User: A phenylalanine on a helix of my target, a DUF4180 domain-containing protein, sits among several side chains of my nanobody.

Target: MPDVIRERAGVAVLTCDPDGPPVATVQDALDLIGASFLGAEAVAVPVARLDERFFSLGTRLAGEIMQKFANYRLRLAVVGDVSAHVAASPALRALVHESGTAGHVWFVPDLDALDDRLRAVA

Starting nanobody: QLQLVESGGGLVQAGGSLRLSCTASGSTLIMGWFRQGPGKEREFVASILVEDDYTYYADSVKGRFTISRDNAKNTLYLQMNSLKSEDTAVYYCAAIARSSRVIGAYHWGKGTRVTVSS

Structure prediction before any mutation:
């Protein structure tokens, strides 16, 4: 399935297909931001599309991508199981904790959890 | 409030070219073009991410249309080449203002009409 904008809990969300191309560079994130100009307020990216370097905070890839979403006033939701990454990285665990509902980047286990978070901030 | 003023629309024969302009009254984060053809829903044409000078195009216009921006004039352009009758539409400039407090809230121009005759 292609990436499509869907209304989720009253919010227009660019819902990225898990089988789509990898998000491995900042340029890949800019493609998603450009596509969200179709009216999306948030972009939901499955963990399966994120390069492992996203979860290695020493690479700075996550920080650069998150900053682009903030710069363009878009919410980023990382959708899927990150428990192994969190267990292996205290820095990632802190990032996930600080990126709660007050931040523009969310880590949620699935799309149903994303919907619950969207309802809570509405 | 951010204002967007389009110009450059007109009548052009198929295969021809036309350049649209859109001047913004203030700083923008994202600018782009949408169009609405007769009896159709408004559709995305092209966007530019202002800070990164990064362009994104709808598949239907890739290779024929070029979006660009003059930062000094705060003006967005759409160069339309190899025009087809299906490009006939009202073209709208759209932008997200840098001052926006609402994620994804677009400001819209009033549109400029492009008619491609065969």
């Amino acid at each position: 399935m292609p990436d499509v904008i869907r209304e989720r809990a009253g919010v227009a969300v660019l819902t990225c297909d898990p089988d789509g191309p990898p998000v491995a560079t900042v340029q890949d994130a800019l493609d998603l931001i450009g596509a969200s100009f179709l009216g999306a307020e948030a972009v939901a990216v499955p963990v399966a599309r994120l390069d492992e370097r996203f979860f290695s905070l020493g690479t700075r890839l996550a920080g650069e991508i998150m900053q682009k979403f903030a710069n363009y006033r878009l919410r980023l939701a990382v959708v899927g199981d990150v428990s192994a990454h969190v267990a292996a990285s205290p820095a990632l665990r802190a990032l996930v904790h600080e990126s709660g509902t007050a931040g523009h980047v969310w880590f949620v286990p699935d799309l149903d959890a994303l919907d619950d978070r969207l309802r809570a901030v509405a | 409030q951010l204002q967007l003023v389009e110009s450059g629309g007109g009548l052009v024969q198929a295969g021809g070219s036309l350049r649209l302009s859109c001047t913004a009254s203030g700083s923008t984060l994202i600018m782009g073009w949408f169009r609405q053809g007769p009896g159709k829903e408004r559709e995305f044409v092209a966007s530019i991410l202002v800070e990164d000078d990064y362009t994104y195009y709808a598949d239907s216009v890739k290779g024929r249309f070029t979006i660009s921006r003059d930062n000094a004039k705060n003006t967005l352009y759409l160069q339309m080449n190899s025009l087809k009758s299906e490009d006939t539409a009202v073209y709208y400039c759209a932008a997200i203002a840098r001052s926006s407090r609402v994620i994804g809230a677009y400001h819209w121009g009033k549109g400029t009409r492009v008619t491609v005759s065969s």

Advisor: That is target F37, numbering each chain sequentially rather than by an antibody scheme. All structures and binding changes here are computed, not measured in a lab.

User: Binder L49 touches target L30, I33 and Y72; binder Y54 hydrogen-bonds to target D31; binder A94 meets F37. Can I order L49→I + Y54→D + A94→I without losing binding?

Advisor: No, predicted binding drops sharply, with no reliable pose to inspect. Aspartate might repel target D31, but any of the swaps could be responsible.

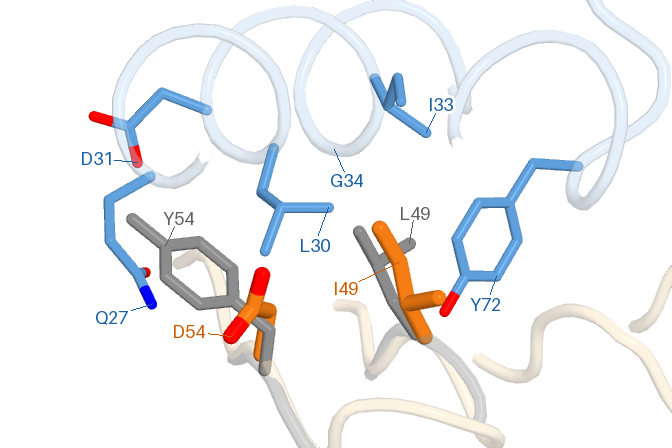
L49→I + Y54→D overlaid on the earlier pose near target D31 and Y72, with old side chains gray, new ones orange and target residues blue. Each close-up shows one of several predicted models, with close polar atoms joined by dashes; the text counts only contacts that most of the models share.

User: Binder S47 touches target F37, while binder D52 forms a salt bridge with target K68 and hydrogen bonds with Y72. Is S47→G + D52→I likely to be harmful?

Advisor: Yes, it is predicted to be very harmful. No dependable pose emerges, possibly because isoleucine cannot replace aspartate's charged and polar links.

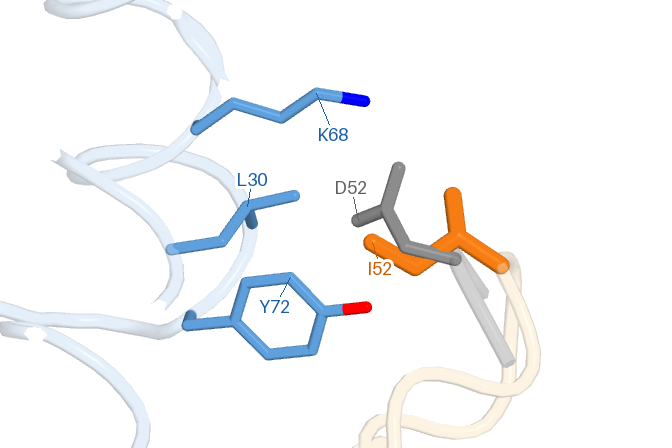
D52→I near target L30, K68 and Y72.

User: Binder Y54 lies against target Q27, L30 and D31. Real talk, is Y54→H bad news?

Advisor: No, good news: predicted binding rises, making this the running best. Histidine hydrogen-bonds to both Q27 and D31 while still touching L30, so its compact polar ring may suit this helix.

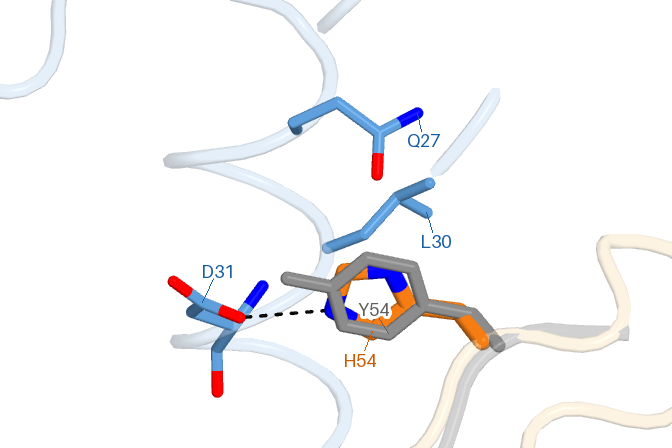
Y54→H near target Q27, L30 and D31.

User: Binder H54 holds those contacts, and binder I30 touches target F37 and Y72. Briefly: I30→M + H54→Q and binding?

Advisor: The pair impairs predicted binding. Methionine keeps both neighbors, but glutamine retains only the Q27 bond. Losing the ring's contact with target L30 and D31 may contribute.

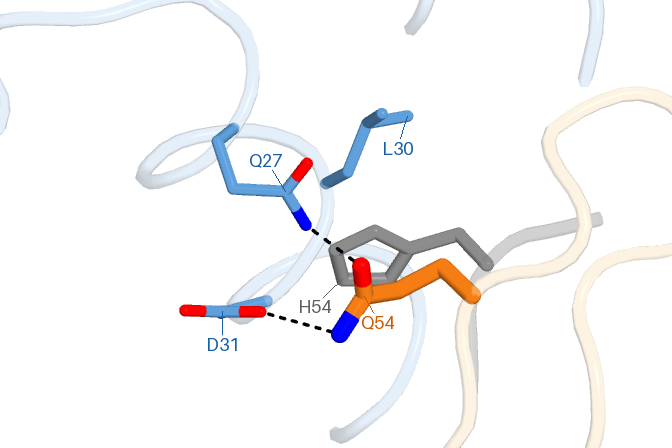
H54→Q near target Q27, L30 and D31.

User: Binder G32 grazes target F37, and binder S100 has a backbone hydrogen bond to target R73. Would G32→K + S100→G be worth keeping?

Advisor: No, modelled binding declines. Lysine reaches target F37 and the G34 backbone, but binder S47 and A94 lose F37, suggesting crowding. Position 100 also loses its bond.

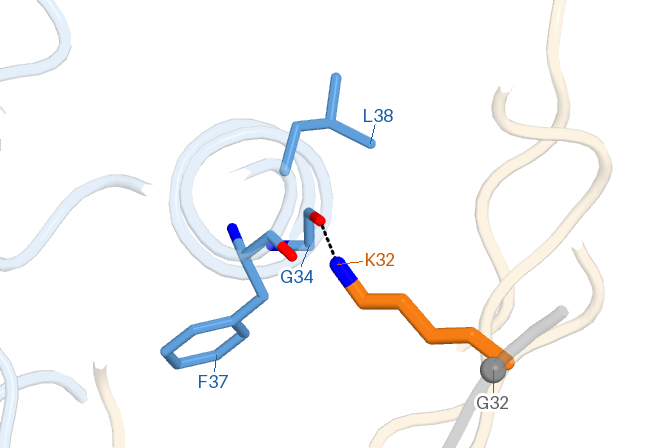
G32→K near target G34, F37 and L38.

User: Binder R98 also makes a backbone hydrogen bond to target R73. Is binding increased, decreased or unchanged with R98→G?

Advisor: Essentially unchanged in the prediction, so R98 stays. Glycine only brushes R73, suggesting that this bond is dispensable.

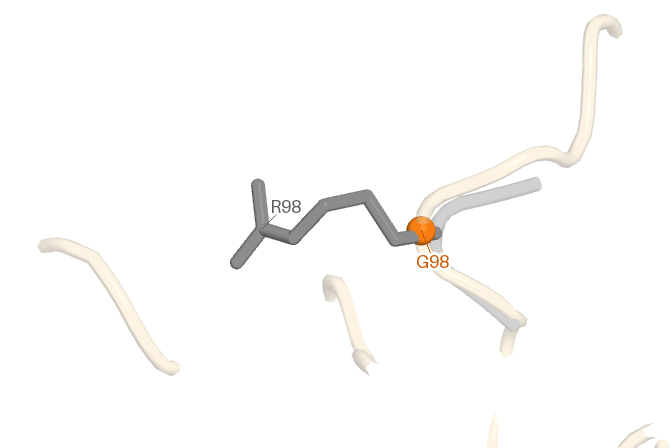
R98→G, with no target residue close enough to draw.

User: Binder I30 rests on target F37 and Y72. Can I safely order I30→V?

Advisor: Yes, binding is expected to hold steady, though the running best stays as it is. Valine reaches both rings, so the extra carbon seems unnecessary.

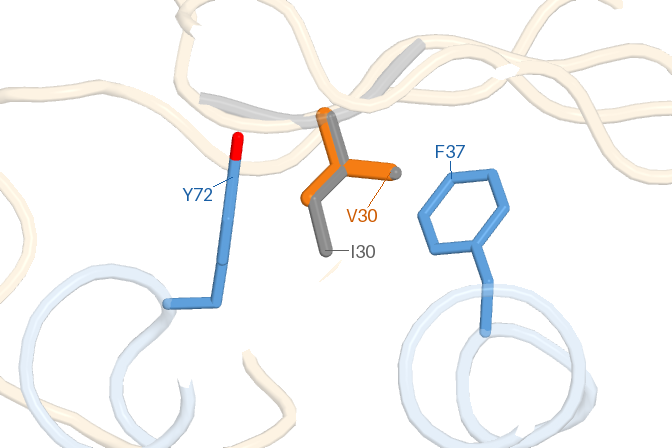
I30→V near target F37 and Y72.

User: Like I30, binder I96 touches target F37, while binder I103 meets target E41, R73 and L74. Is I30→V + I96→T + I103→F likely to hurt?

Advisor: No, it is predicted to help, and all three enter the running best. Binder V30 keeps F37 and T96 mostly lets go. F103 spreads across target I33, S36, F37, Y72 and L74, adding a backbone bond to R73. Its ring plausibly fills this largely hydrophobic patch, though its effect is not isolated.

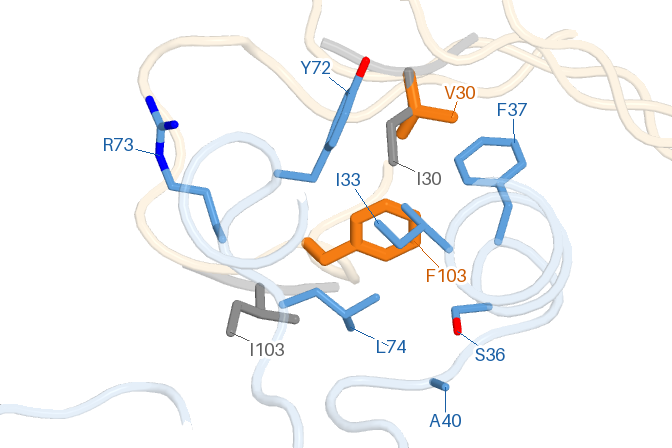
I103→F + I30→V near target I33, F37, Y72 and L74.

User: Binder L49 covers target L30, I33, G34 and Y72, and binder D52 pairs with target K68. Is L49→V + D52→S bad news?

Advisor: Yes, predicted binding suffers badly, and the nanobody cannot be placed reliably. Shorter side chains may sacrifice both the packing and the salt bridge.

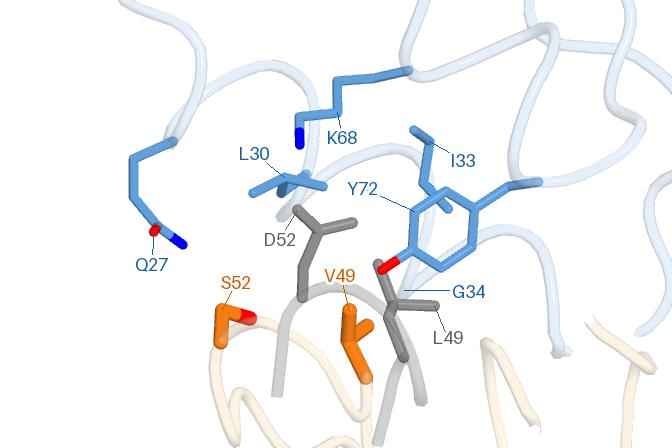
L49→V + D52→S near target L30, I33, K68 and Y72.

User: With binder D52 on target K68 and Y72, and binder A94 on target F37, what about D52→N + A94→G?

Advisor: It greatly impairs predicted binding. Asparagine loses both partners and glycine scarcely reaches F37. Binder E51 picks up K68 and Y72 without rescuing the design. The charge at 52 may matter, as may alanine's methyl group.

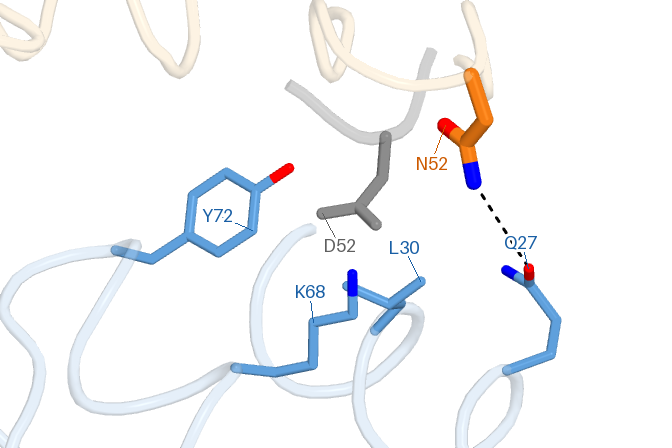
D52→N near target Q27, L30, K68 and Y72.

User: Binder E51 has a backbone bond to target Y72, binder R101 skims target R73, and binder A105 has no stable contact. Is E51→G + R101→T + A105→P worth adopting?

Advisor: Not especially; computed binding barely changes, and none is kept. Glycine preserves the bond, which needs no side chain, while threonine and proline stay peripheral. Binder F103 shifts toward target A40 and E41 at no apparent cost.

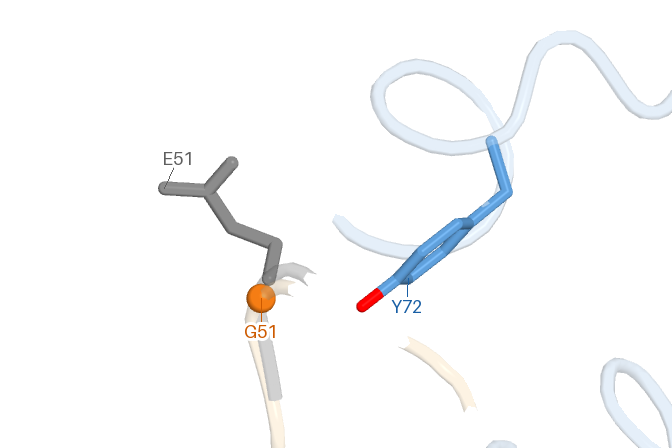
E51→G near target Y72.

User: Unlike the unengaged A105, binder Y106 touches target F37 and G39 and hydrogen-bonds to their backbones and that of S36. How would you classify binding with A105→P + Y106→K?

Advisor: Increased in the prediction, so both join the running best. Proline now rests on F37, binder F34 gains target L38, and lysine makes no lasting contact. The new packing may outweigh the lost bonds, but neither swap can take sole credit.

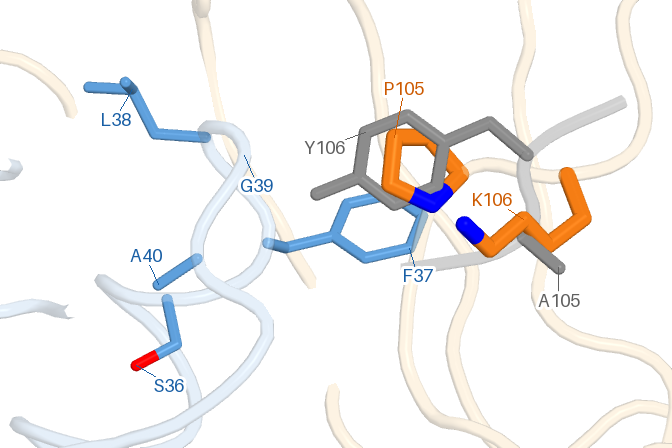
A105→P + Y106→K near target S36, F37, L38 and G39.

User: Binder V30 and A94 touch target F37, and binder D52 holds target K68 and Y72. Can I order V30→I + D52→I + A94→M without worry?

Advisor: No, expected binding falls steeply, leaving no trustworthy pose. Isoleucine cannot form the salt bridge, and methionine may crowd F37.

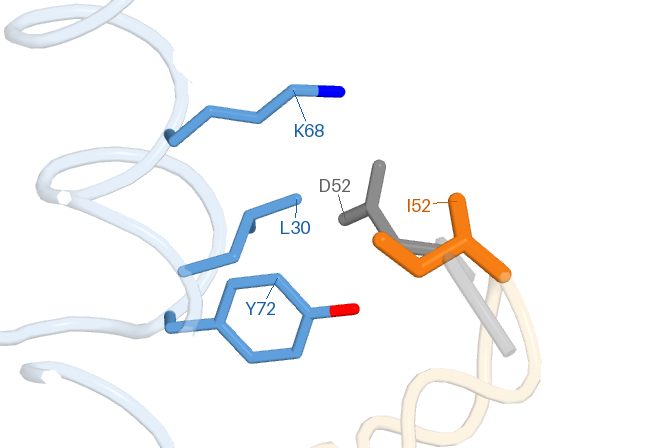
D52→I near target L30, K68 and Y72.

User: Binder R101 grazes target R73, and binder F103 covers the patch around target F37 and Y72. Is R101→T + F103→R likely to be harmful?

Advisor: Yes, harm is predicted. Threonine stays marginal, while arginine hydrogen-bonds to target S36 and touches R73 and L74, but loses I33, F37 and Y72. Since R101→T appears in an earlier neutral design, losing the ring is the likelier cause.

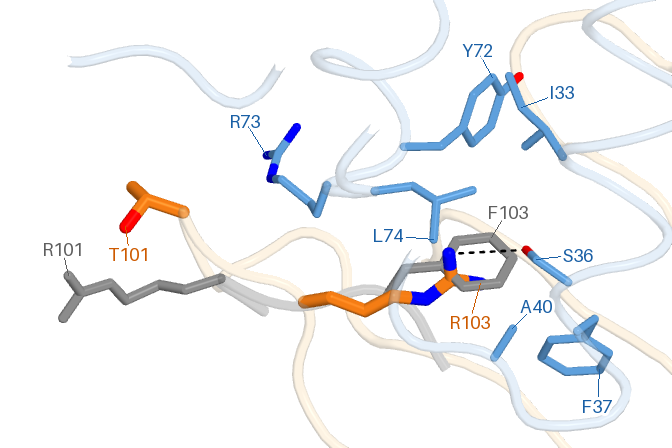
R101→T + F103→R near target S36, F37, R73 and L74.

User: Binder H54 bonds to target Q27 and D31, and binder A95 hardly reaches target F37. Is H54→W + A95→L bad news?

Advisor: No, the prediction is neutral, and neither is kept. Leucine remains marginal. Tryptophan touches target Q27, L30 and D31 and keeps a D31 bond, suggesting room for a larger ring that donates a hydrogen bond.

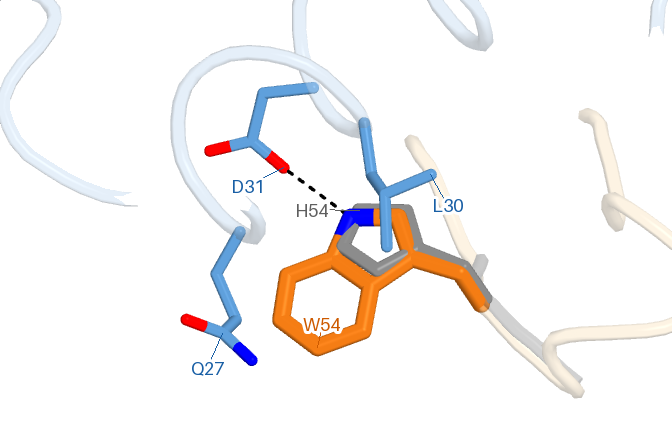
H54→W near target Q27, L30 and D31.

User: Binder T96 only brushes target F37. Briefly: T96→I and binding?

Advisor: No real effect is predicted, so T96 stays. Isoleucine and binder K106 gain F37, but binder P105 loses it and F103 loses target I33, perhaps an even trade.

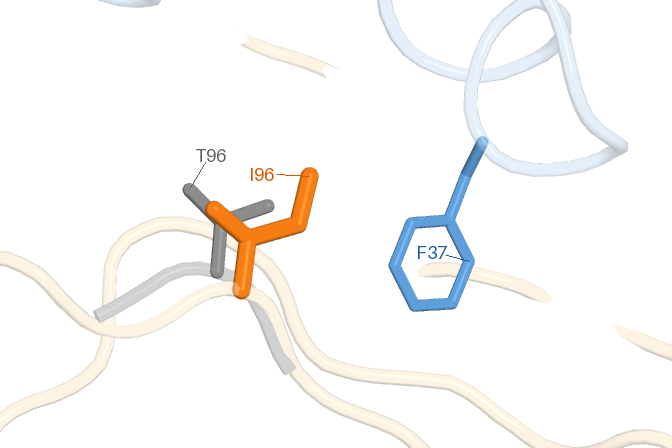
T96→I near target F37.

User: Binder E51 bonds to target Y72 through the backbone. Would E51→Y be worth keeping?

Advisor: Not especially; modelled binding hardly moves. Tyrosine keeps that bond and adds packing against target N71 and Y72, and the contacts do not explain why this brings no gain.

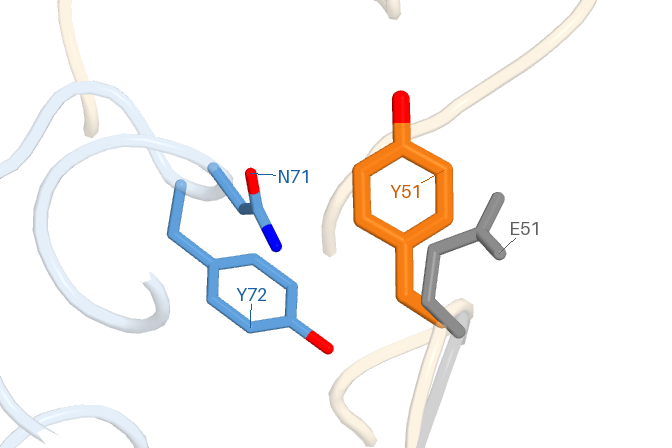
E51→Y near target N71 and Y72.

User: Which design is best overall?

Advisor: The one carrying I30→V + Y54→H + I96→T + I103→F + A105→P + Y106→K. Its predicted binding is far better than the start's, with a confidently modelled interface.

Its sequence: QLQLVESGGGLVQAGGSLRLSCTASGSTLVMGWFRQGPGKEREFVASILVEDDHTYYADSVKGRFTISRDNAKNTLYLQMNSLKSEDTAVYYCAATARSSRVFGPKHWGKGTRVTVSS

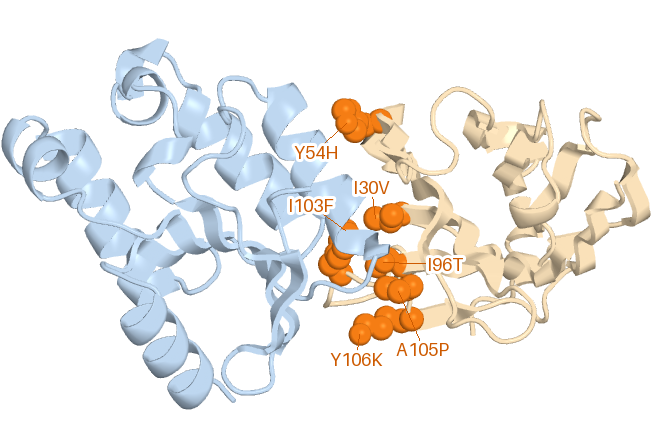
The whole final complex, with the target pale blue, the binder pale orange and side chains that differ from the start as orange spheres.

User: What does this target want from a binder?

Advisor: The predictions favor hydrophobic cover around target F37 and Y72, supplied by binder V30, F34, F44, L49, F103 and P105. At binder position 54, they favor a hydrogen-bonding ring facing target Q27 and D31, with histidine ahead of tyrosine.

They also favor keeping binder D52 against target K68 and Y72, along with leucine at 49 and a small alanine at 94. Every design that changes any of these fares far worse, although none is swapped alone. Binder positions 51, 98 and 101 look tolerant. Long, charged side chains at 32 or 103, beside target F37, appear only in designs predicted to bind worse and seem best avoided.